Substitutions in a nanobody against a DUF1902 domain-containing protein

The surface covered by the nanobody was a set of strands and an adjoining loop, where hydrophobic side chains lay among acidic ones. It belonged to our target, a DUF1902 domain-containing protein from Pelistega. Nothing was tested at the bench: all structures and effects on binding were computed.

Target sequence: MFKYRVGLPFWRSLARMGITLSVMIEVLHDNEANVFVVTSPNLHGLIVEASDIKALLHEIHSSIDELLYEELSHQVNVNIKIAGVAYV

Starting nanobody: QVQLVESGGGLVQAGGSLRLSCAASGSISGVIRMGWYRQAPGKQRELVAAIYSNGKAKYADSVKGRFTISRDNAKNTVYLQMNSLKPGDTAVYYCNLLQHLDGRYDKYWGQGTQVTVSS

Folding the sequences together gives this model.
């Protein structure tokens, strides 16, 4: 299945045609705050935090869907890729 | 390089209020979170409140309903309104800033401001 990265040329048009979008995330473990924080280099505005990994995973999917719906006004298929893990 | 300057601490009677301020300066692009931590003598530093760049705020259970965090983006300043203060809130309060810039995550700390709540 062809997947197209959010932010590349024509990504909105390809999404409207039903192409699966790829969203990259970075997972940050903040030990002092005892939380995981997720951001994305290619989906601006994605910020998710949780102290529990299971809750984090659910919030990531929900937040990505909300952001993309706000941008596109229709639901899209999304593939999530972990671009990195960091600690602070 | 980011500098954090805290203010607003002091001595207050139980039930009183204080407002802490933390002004950020320097290379302040890429800020994803600003917040307040506190540390009482003999205890570990704990998160009190944080505000993320998407506007979402998080609070420690012990301060929910009493403390409010807010941000003035024009001044790059975060505030902590502390109401209904209790002796257990006595601690040094530190401003913290989490930055993601140029592919790096960095945390910055203020020098701390003392809050003392008397019985």
């Amino acid at each position: 299945m062809f997947k197209y990265r959010v932010g590349l040329p024509f990504w909105r048009s390809l999404a409207r045609m039903g192409i699966t979008l790829s969203v990259m995330i970075e997972v940050l473990h903040d030990n002092e705050a005892n939380v995981f924080v997720v951001t994305s280099p290619n989906l601006h505005g994605l910020i998710v935090e949780a102290s529990d990994i299971k809750a984090l995973l659910h919030e990531i999917h929900s937040s990505i869907d909300e952001l993309l719906y706000e941008e596109l006004s229709h639901q899209v298929n999304v593939n999530i890729k972990i671009a990195g893990v960091a600690y602070v | 390089q980011v500098q954090l300057v805290e203010s607003g601490g002091g001595l207050v009677q139980a039930g009183g209020s204080l407002r802490l301020s933390c002004a950020a300066s320097g290379s302040i692009s890429g800020v994803i979170r600003m917040g307040w931590y506190r540390q009482a003598p003999g205890k570990q530093r704990e998160l009190v409140a944080a505000i993320y760049s998407n506007g979402k705020a998080k609070y420690a259970d012990s301060v929910k309903g009493r403390f409010t965090i807010s941000r003035d983006n024009a001044k790059n300043t975060v505030y902590l309104q502390m109401n209904s203060l209790k002796p257990g809130d006595t601690a040094v309060y530190y401003c913290n800033l989490l930055q993601h810039l140029d592919g790096r995550y960095d945390k910055y700390w203020g020098q701390g401001t003392q809050v003392t709540v008397s019985s």

Numbering runs sequentially along each chain, without an antibody scheme. At the start, the binder's Arg33 formed a salt bridge with target Asp30, and its Tyr52, Asn54 and Lys58 covered target Ile47 and Glu49. From CDR3, Leu98, Tyr105 and Lys107 reached a patch formed by target Leu28, Ala86 and Val88 and its polar rim. Each variant was made from, and compared with, the reference, meaning the top-ranked binder up to that point.

1. N54V+Y105H ranked far worse than the starting reference. The binder's Asn54, in CDR2, had hydrogen-bonded to the backbone of target Ile47, and its Tyr105 to target Glu26 and Thr39. Valine cannot make such a bond, and histidine has a shorter reach than tyrosine. The variant could not be placed reliably, and either substitution may have been responsible.

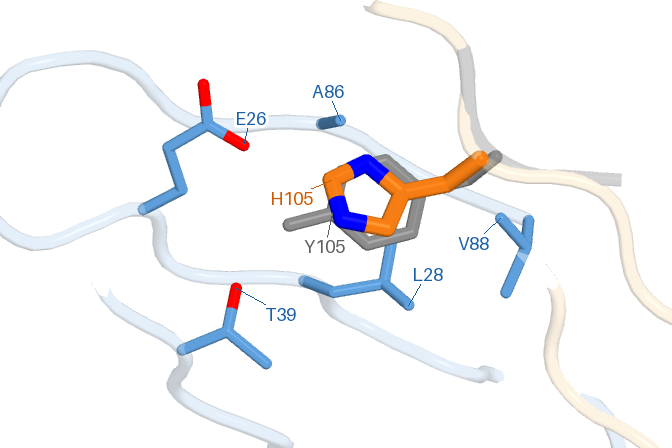
Y105H near target Glu26, Leu28 and Thr39, with the old side chain gray, the new one orange and target residues blue. Throughout, dashed lines are the polar contacts of just the one model drawn; the description keeps to bonds found in a majority of the models.

2. R33T+K56R was predicted to destabilize the complex. In CDR1, the short, neutral Thr33 gave up the salt bridge to target Asp30. In CDR2, Arg56 only grazed target Ile47, where lysine had made no lasting contact. The lost charge pair seemed the likelier cause.

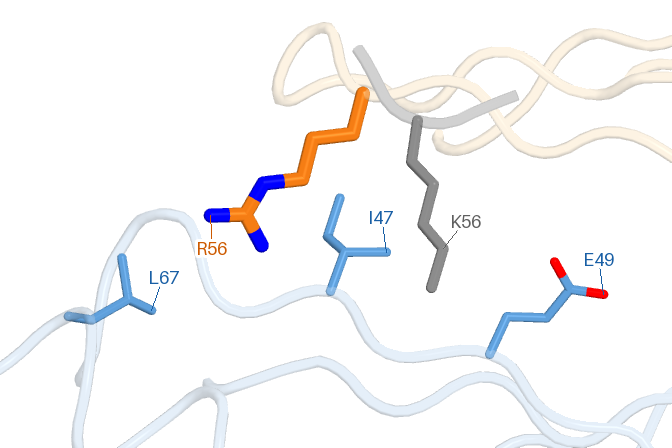
K56R with target Ile47, Glu49 and Leu67.

3. With N54R+H100L, affinity was expected to fall. The binder's Arg54 lay against target Ile47 and Glu49, its backbone bonding to the latter, but Asn54's bond to Ile47 was gone. Leu100 rested on target Thr39, which histidine had only brushed. Meanwhile binder Tyr52 left Ile47, so the new contacts may have come at the expense of existing ones.

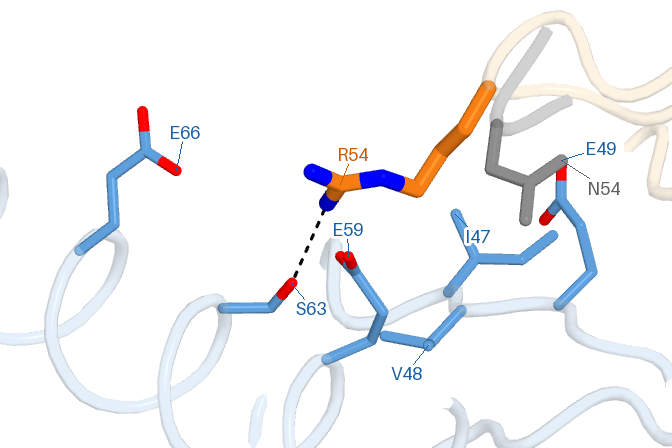
N54R with target Ile47, Val48 and Glu49, the old binder laid onto the new pose.

4. Y52E+L98F ranked worse and gave no dependable pose. The binder's Tyr52 had covered target Ile47 and Glu49, and glutamate there might have been repelled by Glu49. Phenylalanine might also have crowded the space that binder Leu98 filled against target Leu28 and Val88.

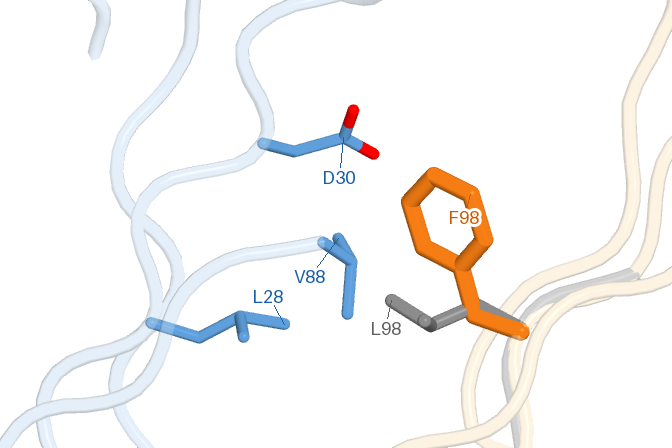
L98F near target Leu28, Asp30 and Val88, the variant laid onto the earlier design's pose.

5. S53I+L98I was expected to reduce affinity. The binder's Ser53 had been at the fringe of target Ile47, and Leu98 in the hydrophobic patch. Both new side chains branch close to the backbone, which may have hindered the fit, but the modelled pose was too uncertain to tell.

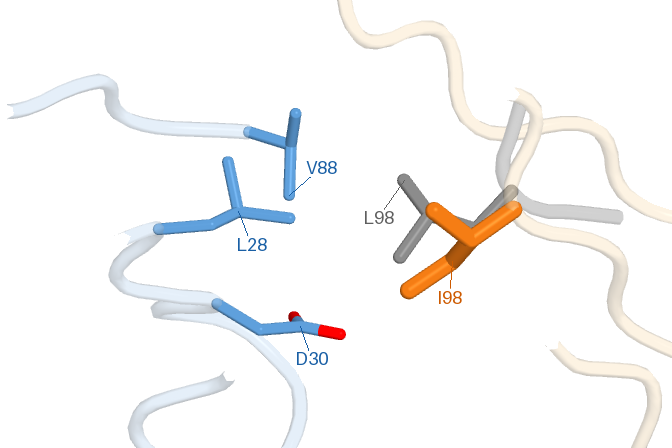
L98I with target Leu28, Asp30 and Val88.

6. For R33N+Y52M, the prediction was a less stable complex, with no trustworthy placement. The binder lost both the positive charge that had paired with target Asp30 and the ring over target Ile47 and Glu49. Their separate effects could not be resolved.

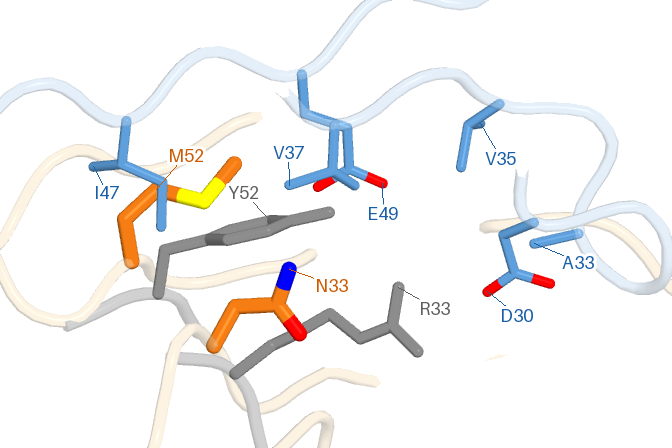
Y52M and R33N with target Asp30, Val37, Ile47 and Glu49.

7. L98D, on its own, ranked far worse, and the binder found no convincing position. Its leucine had sat against target Leu28 and Val88. Aspartate presumably brought a charge into hydrophobic surroundings, close to target Asp30, which carried the same charge.

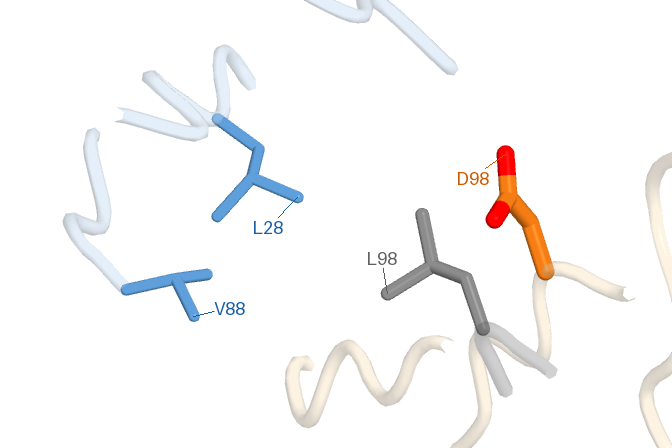
L98D with target Leu28 and Val88.

8. I32S+S53T was predicted to destabilize the complex greatly. The binder's Ile32 had only skimmed target Thr39 and Ile47, and its Ser53 only Ile47. Such light contacts did not explain so large an effect, and the variant had no reliable pose to examine.

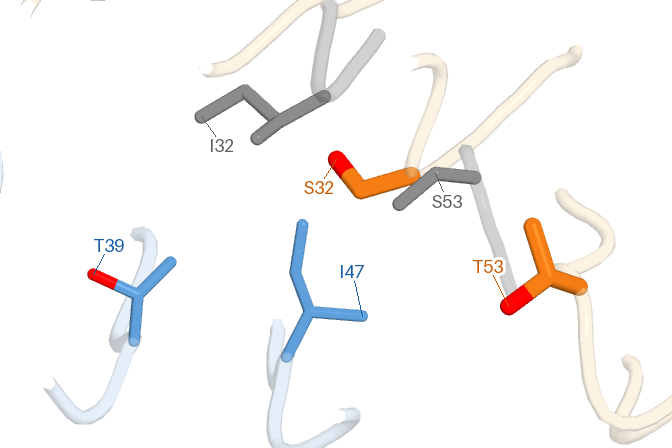
I32S and S53T with target Thr39 and Ile47.

9. A steep drop in affinity was expected for N54I+H100I, whose placement was also uncertain. Isoleucine could not reproduce binder Asn54's hydrogen bond to the target Ile47 backbone, nor offer a polar group where His100 had approached target Glu26 and Thr39. Neither substitution could be singled out.

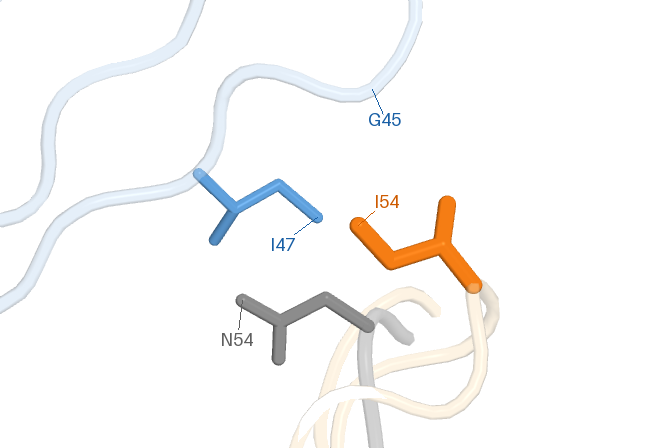
N54I with target Gly45 and Ile47.

10. K107F ranked worse. The binder's Lys107 had formed salt bridges with target Asp30 and Glu32, whereas phenylalanine lay against target Leu28 and Val88. The pose shifted, and binder Arg33 exchanged Asp30 for target Glu49. Hydrophobic contact apparently did not make up for leaving those acids without their partners.

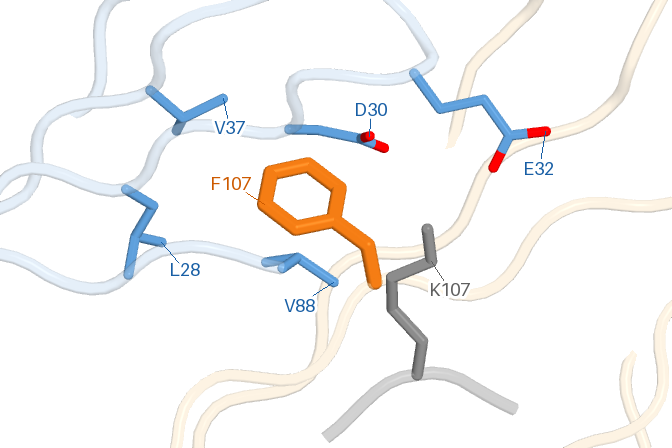
K107F with target Leu28, Asp30, Glu32 and Val88.

11. Y105F left predicted stability about the same, and the reference was retained. The binder's ring still covered target Leu28 and Ala86, but without a hydroxyl it no longer bonded to target Glu26 and Thr39. Binder His100 took over those bonds, which may explain why the hydroxyl was dispensable.

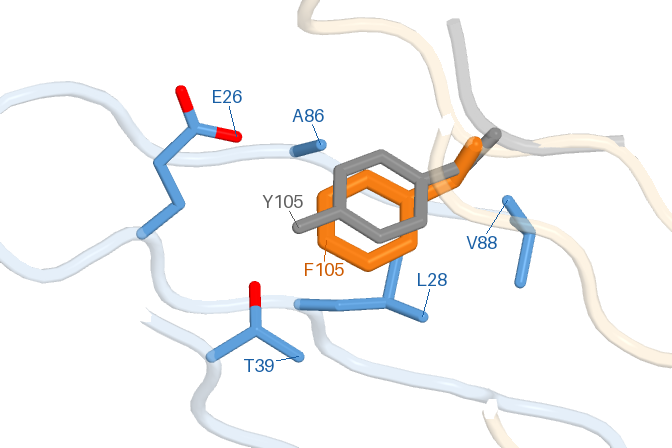
Y105F with target Glu26, Leu28, Thr39 and Ala86.

12. S53F+L98T was predicted to destabilize the complex, and no clear pose emerged. A bulky ring replaced the binder's small serine near target Ile47, while threonine offered less hydrophobic surface than Leu98 had to target Leu28 and Val88. Either could have spoiled the fit.

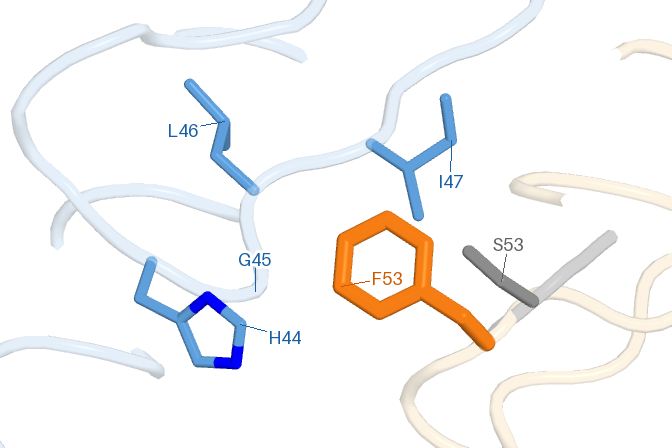
S53F with target His44, Gly45, Leu46 and Ile47.

13. I32L was expected to enhance affinity and became the reference. In CDR1, leucine settled against target Thr39 and Ile47, which isoleucine had only skimmed, probably because its branch lies farther from the backbone. The gain came even though binder Asn54 lost its hydrogen bond to Ile47, and binder Tyr105 its bond to Thr39.

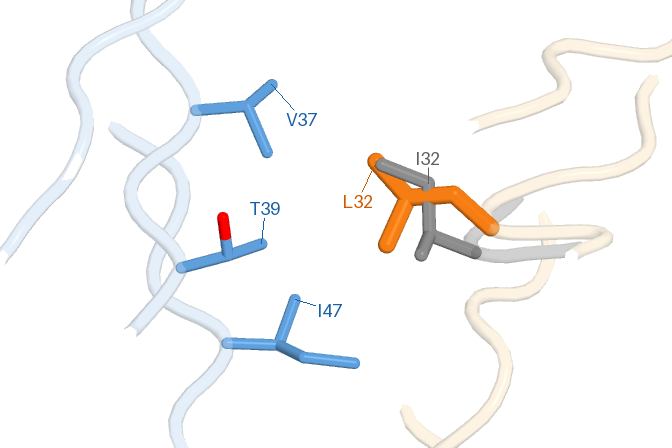
I32L with target Val37, Thr39 and Ile47.

14. K107R ranked far worse than this new reference. Arginine kept lysine's salt bridges to target Asp30 and Glu32 and its contact with Val88, although binder Leu98 slipped off Val88. The larger group may have crowded the site, but the contacts did not account for the size of the loss.

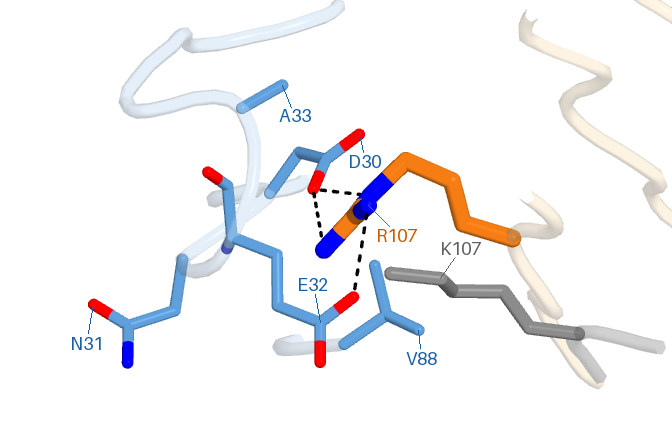
K107R with target Asp30, Glu32 and Val88.

15. Y105N+K107Y was expected to reduce affinity sharply, and the model could not dock it with confidence. The binder gave up the ring that had spanned target Glu26, Leu28, Ala86 and Val88, together with the charge facing target Asp30 and Glu32. Both losses may have contributed.

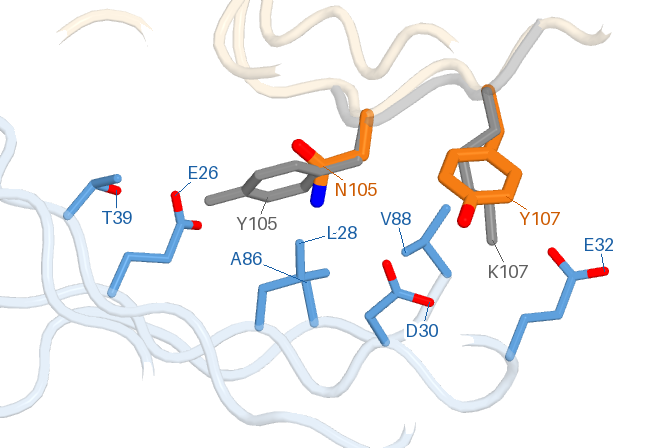
K107Y and Y105N near target Glu26, Leu28, Asp30 and Glu32, the variant laid onto the earlier design's pose.

16. A50P+Y52L was predicted to stabilize the complex, and both CDR2 substitutions were carried forward. The binder's Pro50 met target Glu49, where alanine had had no regular partner. Tyr52 had contacted target Val37, Ile47 and Glu49, hydrogen-bonding to the last; leucine lay against Ile47 and Val48. Glu49 now paired with binder Arg33 and Tyr37, so removing the ring may have opened access to it, though neither substitution was tried alone.

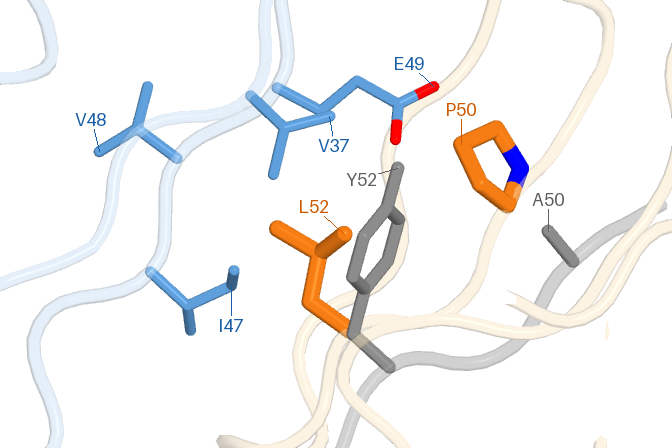
Y52L and A50P with target Val37, Ile47, Val48 and Glu49.

17. L52A+K58E ranked far below the updated reference. The binder's Ala52 scarcely reached target Ile47. Its Lys58 had bonded to the backbone of target Glu49 and formed a salt bridge with Glu59, whereas glutamate only brushed Glu49. Lost hydrophobic contact and charge repulsion were both plausible causes.

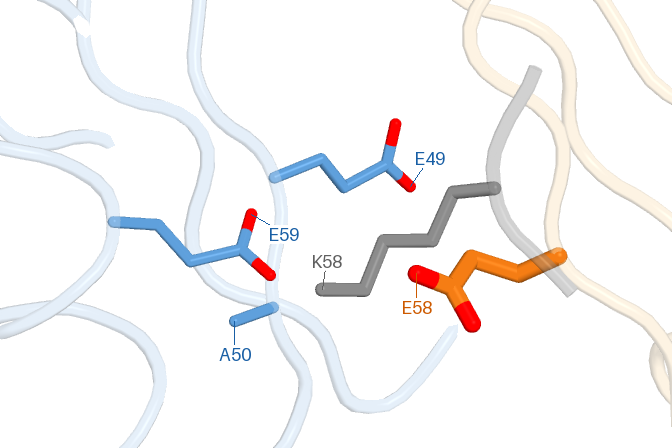
K58E with target Glu49, Ala50 and Glu59.

18. Strong destabilization was predicted for L32W+S53E. The binder's Trp32 lost leucine's contact with target Thr39 and only grazed Ile47, while Glu53 made no lasting contact. Binder Val31 moved onto Thr39 and Ile47, and Arg33 lost target Asp30, suggesting that CDR1 had been displaced, perhaps by the large ring.

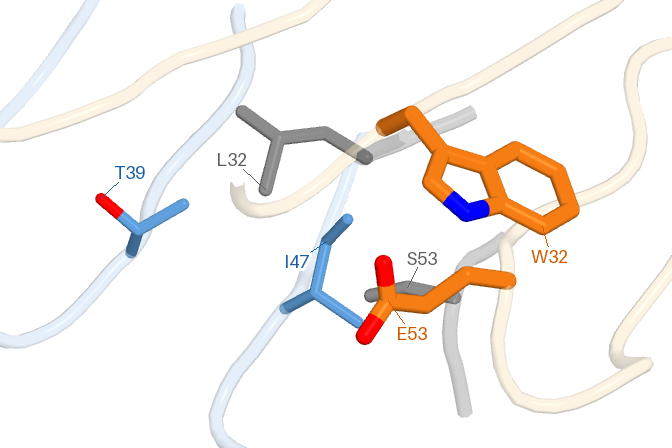
L32W and S53E with target Thr39 and Ile47.

19. A57I+K107N ranked better and was kept. Binder position 57 had no persistent contact with the target, before or after. Asn107 replaced lysine's salt bridges to target Asp30 and Glu32 with hydrogen bonds and gave up its bond to the Val88 backbone. Binder Leu98 regained target Leu28, and Tyr105 regained Ala86. A compact polar residue may have let CDR3 sit closer, although an indirect effect of Ile57 could not be excluded.

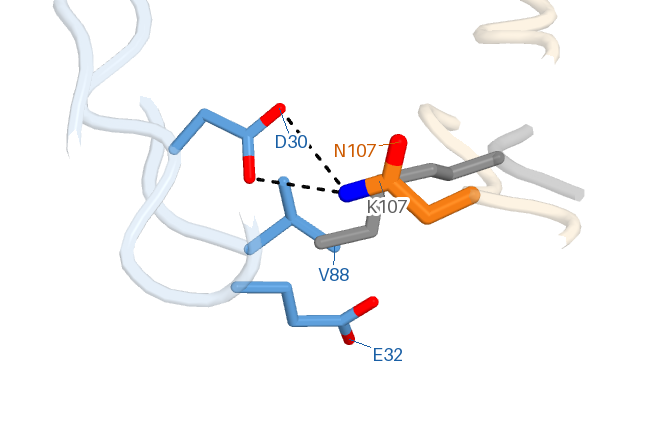
K107N with target Asp30, Glu32 and Val88.

The best design overall carried I32L+A50P+Y52L+A57I+K107N. It ranked far better than the start, and its interface was predicted with confidence.

Final nanobody: QVQLVESGGGLVQAGGSLRLSCAASGSISGVLRMGWYRQAPGKQRELVAPILSNGKIKYADSVKGRFTISRDNAKNTVYLQMNSLKPGDTAVYYCNLLQHLDGRYDNYWGQGTQVTVSS

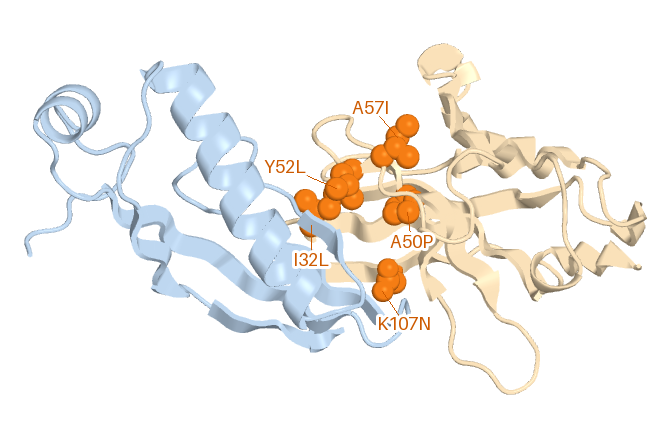
The whole final complex, with the target pale blue, the binder pale orange and side chains that differ from the start as orange spheres.

What, then, did this target want? On its hydrophobic surface, the predictions favored leucine at binder position 32, against target Thr39 and Ile47, and leucine at 52, together with Pro50, also against Ile47. They favored keeping binder Leu98 over target Leu28, and a tyrosine or phenylalanine ring at 105 over Leu28 and Ala86.

Around the acidic rim, they favored positive or hydrogen-bonding partners. In the final model, binder Arg33 paired with target Asp30 and Glu49, Lys58 with Glu59, and Lys56 with Glu66. Framework Tyr37 and Trp109 bonded to target Glu49 and Glu32, respectively. At binder position 107, facing Asp30 and Glu32, the preferred residue was the small, neutral asparagine, introduced alongside Ile57.

The predictions argued most directly against aspartate at binder position 98 and arginine or phenylalanine at 107. Variants that put glutamate in CDR2, removed Arg33, or replaced Ser53 or Asn54 also ranked worse, although each carried a second substitution that may have shared the blame.